# Tuning a nanobody against the chaperone SecB

The starting design is a 119-residue nanobody that sits across a patch of strand, loop and helix on SecB, a protein-export chaperone from Gluconacetobacter. Nothing here rests on measurement: every structure and every effect on binding is a prediction.

Target sequence: MTEGHAVDTISGAAAGPPASSPPPTPRALIVSQYVKSVAFAVPAAPGVHAAPKVLPVLTLDLDVDARQMDGSPTLFEVALTLRCRGNAAPAGQAPPAPVIFEADIAYASLVSLHDATPATLEALLLIEVPAMIFPAARNMLADLTREAGFAPVLMQPVDFSALYRARR

Starting nanobody: QLQLVETGGGLVKPGGSLRLSCVVSGFPISYYRMAWVRQAPGKELEWVSSINSLVGNTYYEDSVKGRFTISTDNAKNTLYLQMSSLKPEDTAVYYCAREDFNKGGLAYWGQGTQVTVSS

Structure prediction before any mutation:
Amino acid sequence: MTEGHAVDTISGAAAGPPASSPPPTPRALIVSQYVKSVAFAVPAAPGVHAAPKVLPVLTLDLDVDARQMDGSPTLFEVALTLRCRGNAAPAGQAPPAPVIFEADIAYASLVSLHDATPATLEALLLIEVPAMIFPAARNMLADLTREAGFAPVLMQPVDFSALYRARR
Amino acid sequence: QLQLVETGGGLVKPGGSLRLSCVVSGFPISYYRMAWVRQAPGKELEWVSSINSLVGNTYYEDSVKGRFTISTDNAKNTLYLQMSSLKPEDTAVYYCAREDFNKGGLAYWGQGTQVTVSS
């Protein structure tokens, strides 16, 4: 056993800790990313493909949730729920407009928190991790809609800080 | 609290222009489909225009295409409707509204602002 800690003991005479050591930076490490569920349907098929006269009117809903894994102070699951509905027309007046397609994607990550404090916990889980995993969920929506024969639905960047503040 | 406040209405002659504003508090307008809806005297509510910033789309009722422009200023959390070439049939109370995904329609409404187009 020849590890670097032997070096530490050799240097002990010289050292107090450096006065200017930066405080530890809170961070989240991705342990894994995964689909929890995907539901996708095109109720308007096949007719929508025989008469491509309507660009779908899109409605979206995006939500973020986090939960602690039982028995661990540092493991959390952060989940994005992304729902998208395309309707036949903006008819404006006549709810409900016929549904062309619906998507419901639950995409999540298991993360390990390091140097987190109660003050930084929510920002890591509800702002930073969502931003890290959102591109994968966004691409899934774009891929599903493209494979269904539509112009792919590609979401704009999301400001998760703003979303967090709106839901507090 | 959730609040939507419309301003900018008034009396204008045919062919004139107005810009309506809707100042929103309680949620970021960029995350929802936002809409302008109007109600003329004795008539049903009529959808006018929508904007969905999450996908960058705008939508217009046929009778206002080319004359009205919907837009947002996300820094001010404000929705706009620029109206031009106004006609007497545009006379109505105009409401700002937000979509509710689960209900499949518009759910949160302002108090409205009156637009009157008359000679």

Residues are numbered sequentially along each chain, without an antibody numbering scheme. In the nanobody's CDR1, P28 and Y31 lie against a target helix and the loop before it. In CDR2, N52, L54, V55 and Y59 cover the target's V57–L60 strand and its neighboring loop at M155 and Q156. In CDR3, E99 hydrogen-bonds to target T59, F101 lies across the strands, and N102 reaches target R83. Framework residue W47 rests on target P90 and G92.

Each step mutates the parent sequence, meaning the best design so far, and is judged against it.

## 1. N102D

In CDR3, N102 makes a hydrogen bond to target R83. With aspartate in its place, predicted affinity is higher, and the mutation joins the parent sequence. The contact becomes a salt bridge, while nanobody Y31, R33 and V55 pick up contacts with target D159, V57 and M155, respectively. Aspartate has nearly the shape of asparagine, so the gain probably comes from its charge.

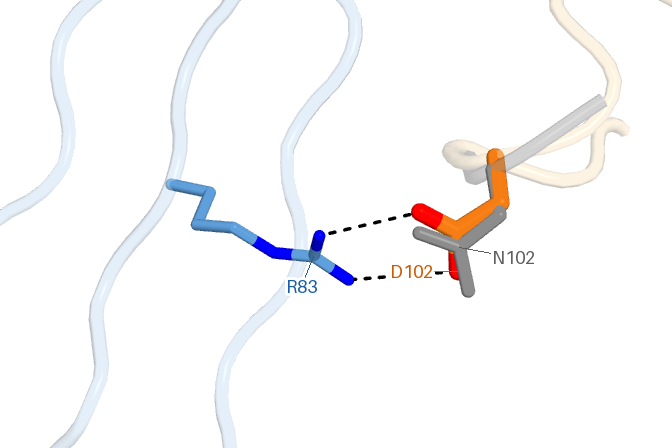
N102D beside target R83, with the old side chain in gray, the new one in orange and the target in blue. These views use one predicted model apiece and draw its polar contacts as dashes; the text follows the consensus of the predictions, so the two can differ.

## 2. G56A

G56, in CDR2, only grazes target Q156. Alanine is predicted to boost binding and is carried forward. Its methyl group settles against Q156, and nanobody P28 shifts from target A166 to L163. The extra packing may explain the gain, though replacing a flexible glycine could also steady the loop.

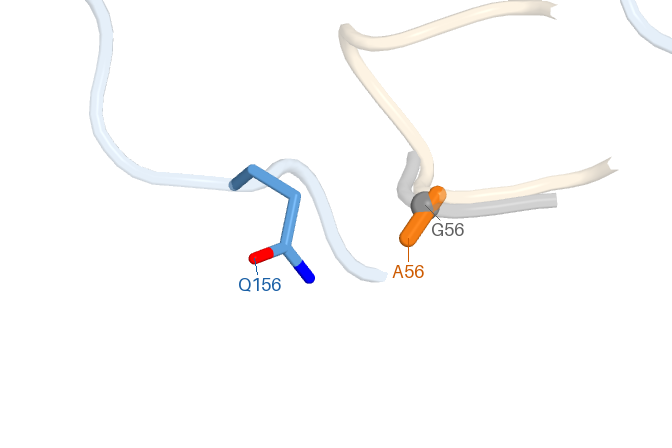
G56A next to target Q156.

## 3. G26F, A56T and F101E

G26 in CDR1 brushes target A166, A56 rests on target Q156, and F101 in CDR3 covers target T59–D61 and R83–R85. The triple mutant is far less likely to bind, by the model, and is discarded. It cannot be placed reliably on SecB. Trading a well-packed ring for a charge is a plausible cause, but this step cannot separate the three mutations.

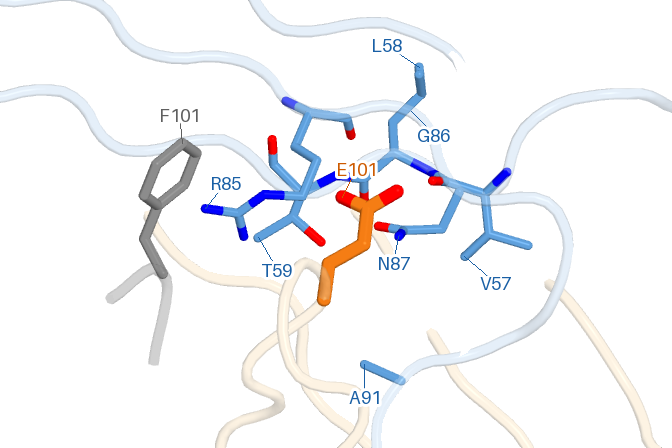
F101E laid onto the parent's pose, with target residues including V57, L58, T59 and R85.

## 4. P28L

P28 in CDR1 now sits against A162 and L163 of the target helix. Predicted affinity is lower with leucine, so proline stays. Leucine contacts A162 and A166 instead, and nanobody Y31 loses its packing against target L62 and D159. Proline restricts the backbone, and may thereby hold CDR1 in a shape that seats Y31 well.

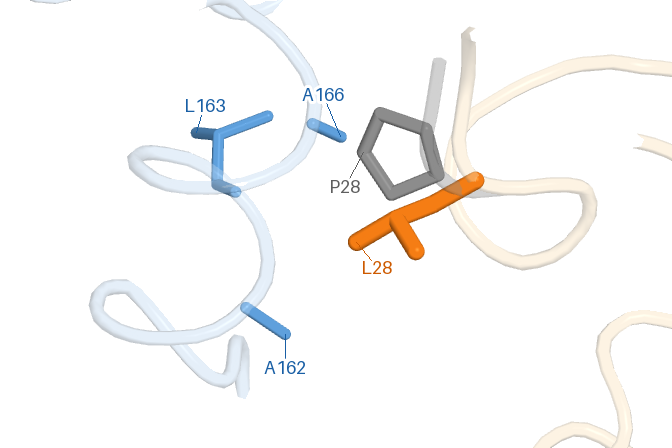
P28L beside target A162, L163 and A166.

## 5. N57V

N57 in CDR2 makes only glancing contact with target L58. Valine leaves predicted affinity essentially unchanged, and the parent sequence keeps asparagine. V57 finds no lasting partner, although nanobody Y59 gains a hydrogen bond to the backbone of target L58. Neither side chain at position 57 seems to contribute much.

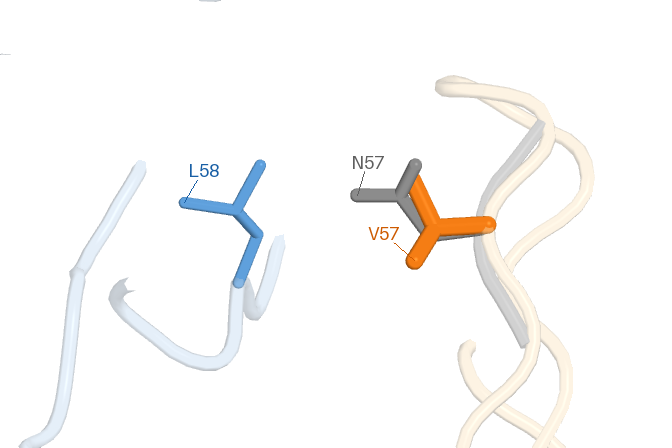
N57V with target L58.

## 6. Y31R

Y31 in CDR1 nestles among target L62, V158, D159 and L163, and hydrogen-bonds to the D159 backbone. Arginine is predicted to diminish binding sharply and is not kept. No dependable bound arrangement emerges. A nearby aspartate might seem to invite a positive charge, but the surroundings are mostly hydrophobic and probably suit an aromatic ring with a polar tip much better.

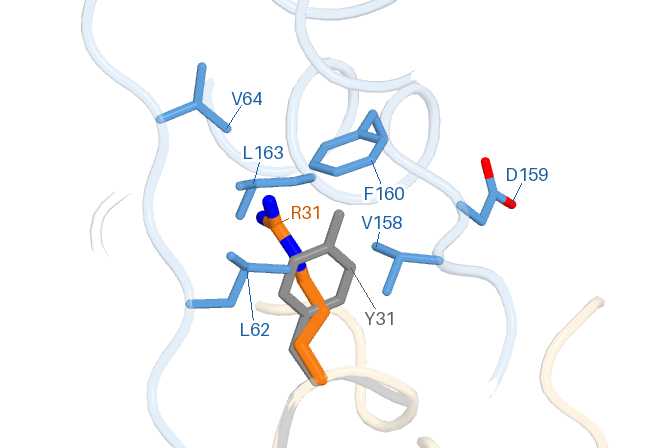
Y31R laid onto the parent's pose, among target L62, V64, V158, D159, F160 and L163.

## 7. F101T

F101 spans the target strands at T59–D61 and R83–R85, and its backbone hydrogen-bonds to R85. With threonine, predicted affinity is far lower, and the parent sequence stands. The model no longer settles on a trustworthy complex. Threonine is presumably too small to replace the broad, flat ring. Unlike step 3, this mutation isolates the importance of F101.

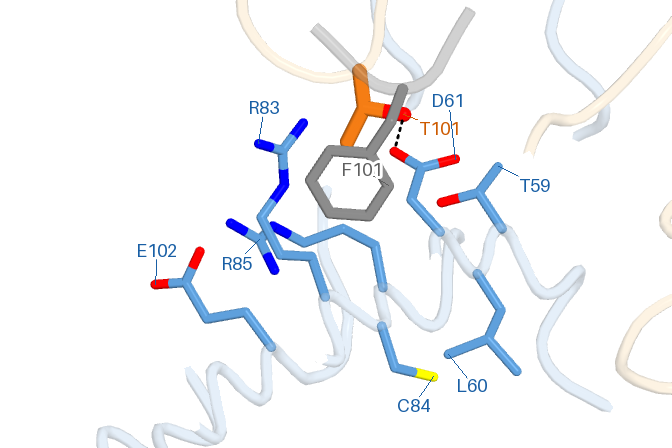
F101T with target T59–D61, R83–R85 and E102.

## 8. R33M, V55D and Y59D

R33 in CDR1 touches target A91. In CDR2, V55 lies against target L58, L60 and M155, and Y59 against target V57. Together the mutations are predicted to diminish binding greatly, and none is retained. M33 only skims A91, D55 keeps L58 and L60 but loses M155, and D59 has no stable partner. Putting carboxylates against hydrophobic surface is probably costly, though the blame cannot be assigned to one mutation.

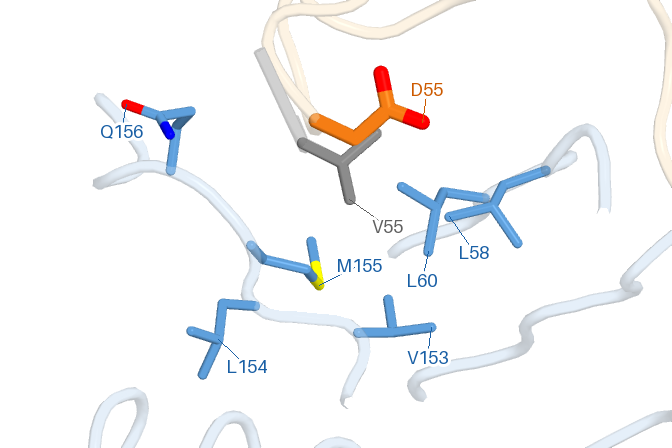
V55D with target L58, L60 and V153–Q156.

## 9. P28S

Serine replaces the CDR1 proline that leans on target A162 and L163. By the model, this variant is less likely to bind, so it is set aside. Serine scarcely reaches target A166, and nanobody Y31 again loses packing with target L62 and D159. A larger nonpolar residue and a small polar one thus have similar effects, which suggests that proline's shape is what matters.

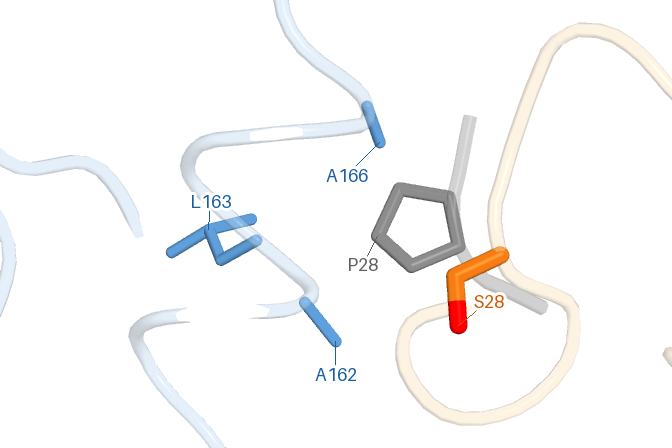
P28S alongside target A162, L163 and A166.

## 10. D102G

D102 in CDR3 forms the salt bridge with target R83. Predicted affinity is much lower with glycine, and aspartate remains. G102 makes no consistent contact with SecB. The order of preference, aspartate over asparagine and well over glycine, fits a valuable charge pair, although glycine may also loosen the loop that carries F101.

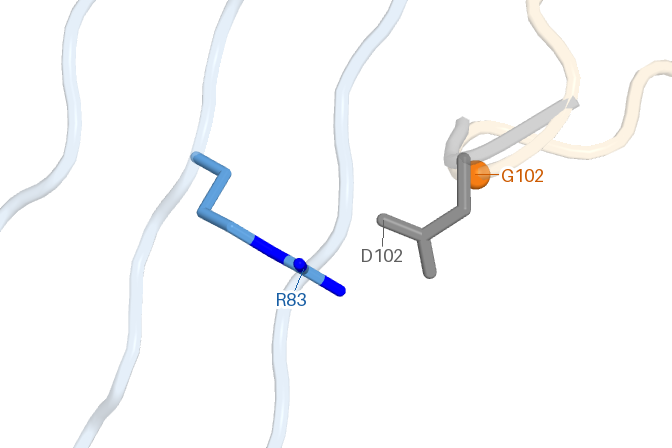
D102G with target R83.

## 11. R33L, T58I and G105A

R33 in CDR1 contacts target A91, the nanobody's T58 in CDR2 has no regular partner, and G105 in CDR3 brushes target A91 and G92. This combination is more likely to bind, by the model, and all three mutations enter the parent sequence. L33 lightly touches target V57–T59 and A91, I58 stays out of steady contact, and A105 grazes G92. Nanobody P28 moves from target A162 and L163 to A166, and Y31 loses target L62. These contacts do not explain the gain, and no single mutation can be credited.

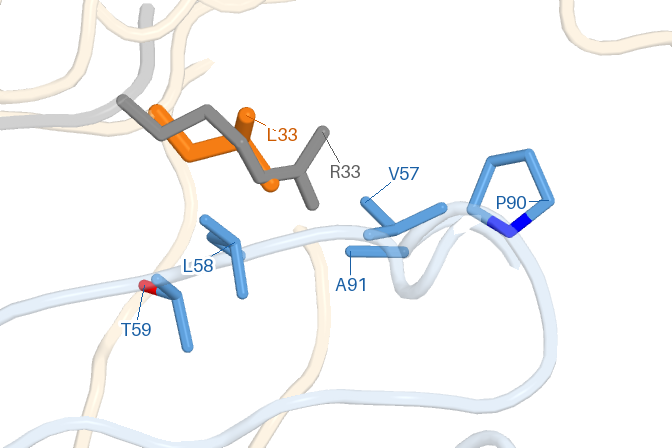
R33L near target V57–T59, P90 and A91.

## 12. N52L, V55M and N57Y

All three positions are in CDR2. N52 hydrogen-bonds to the backbone of target L58, V55 fits against target L58, L60 and M155, and N57 skims target P56 and L58. The set is predicted to diminish binding and is dropped. L52 rests on L58 and T59, M55 reaches L60, V153 and M155, and Y57 meets L58. The new packing may fail to repay the loss of N52's hydrogen bond, but the individual effects are unresolved.

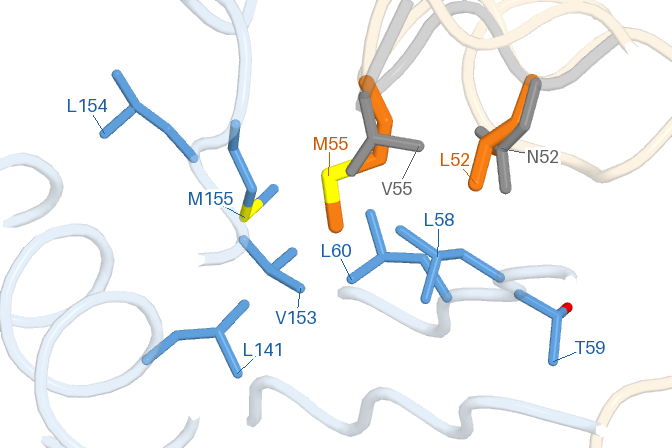
V55M and N52L with target L58–L60, L141 and V153–M155.

## 13. L54Q

L54 in CDR2 presses against target L60 and M155, and shares a backbone-to-backbone hydrogen bond with target Q156. Glutamine makes the nanobody far less likely to bind, by the model, so leucine is kept. Q54 holds none of these contacts, even the backbone bond. The hydrophobic side chain probably anchors this stretch where its backbone can pair with the target's.

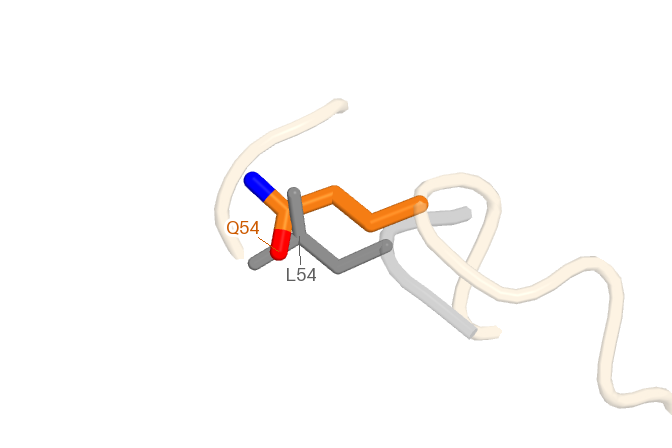
L54Q, with the parent nanobody laid onto the variant's pose.

## 14. V55Q

Next along the loop, V55 occupies the hydrophobic patch formed by target L58, L60 and M155. Predicted affinity is far lower with glutamine, and the parent sequence is unchanged. Only the L58 contact survives. An amide needs hydrogen-bond partners when it leaves water, and these side chains probably offer it little.

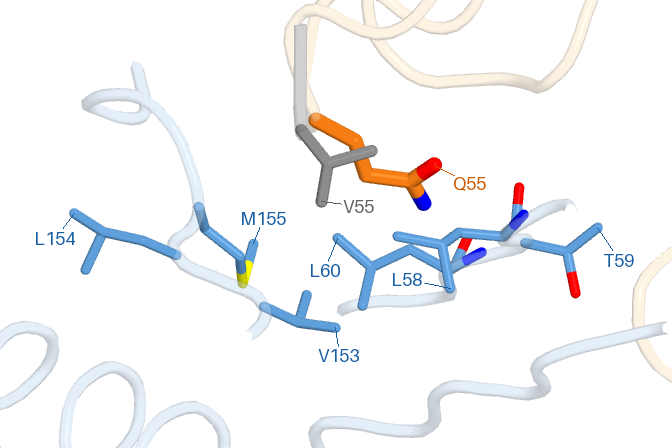
V55Q with target L58–L60 and V153–M155.

## 15. V55E

The same valine, seated on target L58, L60 and M155, now becomes glutamate. This mutation is predicted to diminish binding severely and is not adopted. E55 has no persistent contact, and the nanobody takes up a different pose. Together with glutamine, and the aspartate in step 8, this suggests that the patch tolerates polar side chains poorly, charged or not.

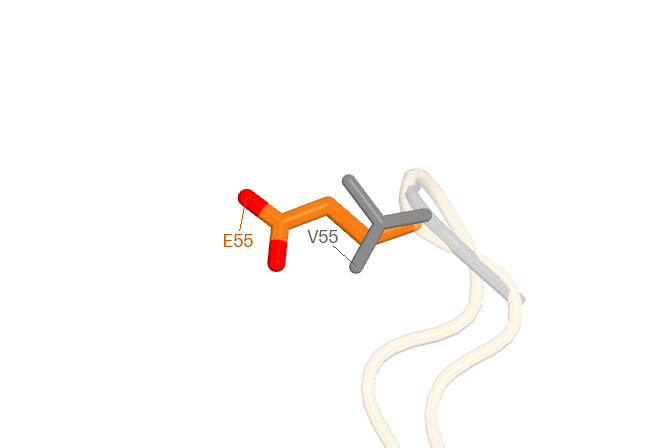
V55E, with the parent nanobody superposed on the variant's pose.

## 16. S30F

S30, beside Y31 in CDR1, has no sustained contact with the target. With phenylalanine, predicted affinity is higher, and the mutation is kept. The ring reaches target Q156, probably adding buried surface at the rim of the interface where serine is too short to contribute.

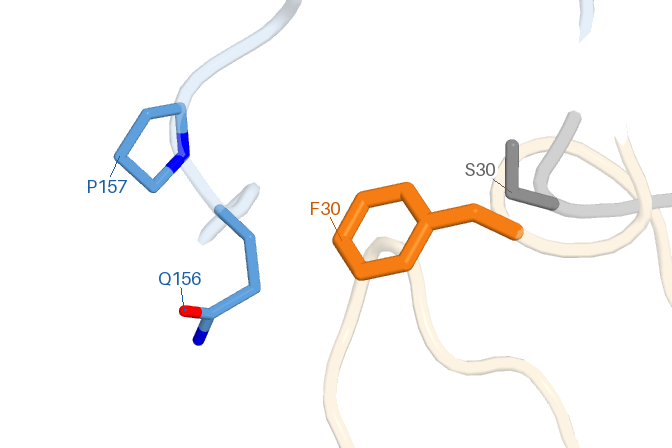
S30F beside target Q156 and P157.

## What SecB wants from a binder

The best design comes from step 16 and carries S30F, R33L, G56A, T58I, N102D and G105A. It is far more likely to bind than the starting nanobody, by the model, and its interface is predicted with confidence.

Final nanobody: QLQLVETGGGLVKPGGSLRLSCVVSGFPIFYYLMAWVRQAPGKELEWVSSINSLVANIYYEDSVKGRFTISTDNAKNTLYLQMSSLKPEDTAVYYCAREDFDKGALAYWGQGTQVTVSS

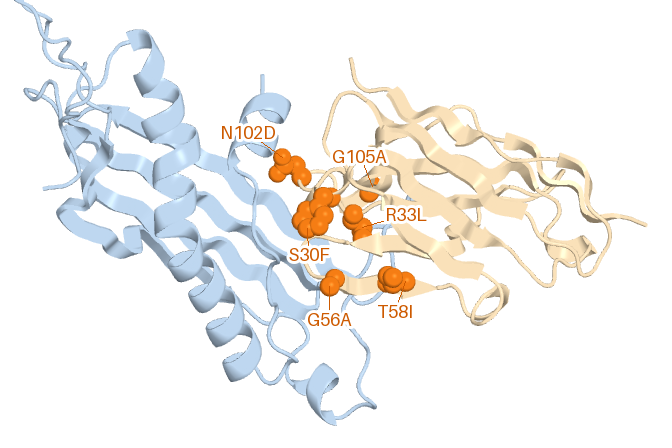
The whole final complex, with the target in pale blue, the nanobody in pale orange and side chains that differ from the start as orange spheres.

The predictions favor aromatic and aliphatic anchors across the three loops: F101 over the target strands, Y31 against target V158 and L163, and L54 and V55 on the target's L58, L60 and M155 patch. Beside these, they favor an acidic residue at 102 to pair with target R83. In the final complex, nanobody N52 and Y59 hydrogen-bond to the target backbone and E99 forms a salt bridge with target R85, though none of these is tested alone.

Around that core, the model prefers proline at 28, a ring at 30 and alanine over glycine at 56. L33, I58 and A105 are supported only as a group. The predictions argue against polar or charged side chains at 54 and 55, giving up the rings at 31 and 101, replacing P28, or removing the charge at 102. Charge appears useful where it meets a complementary partner, and costly where it displaces hydrophobic packing.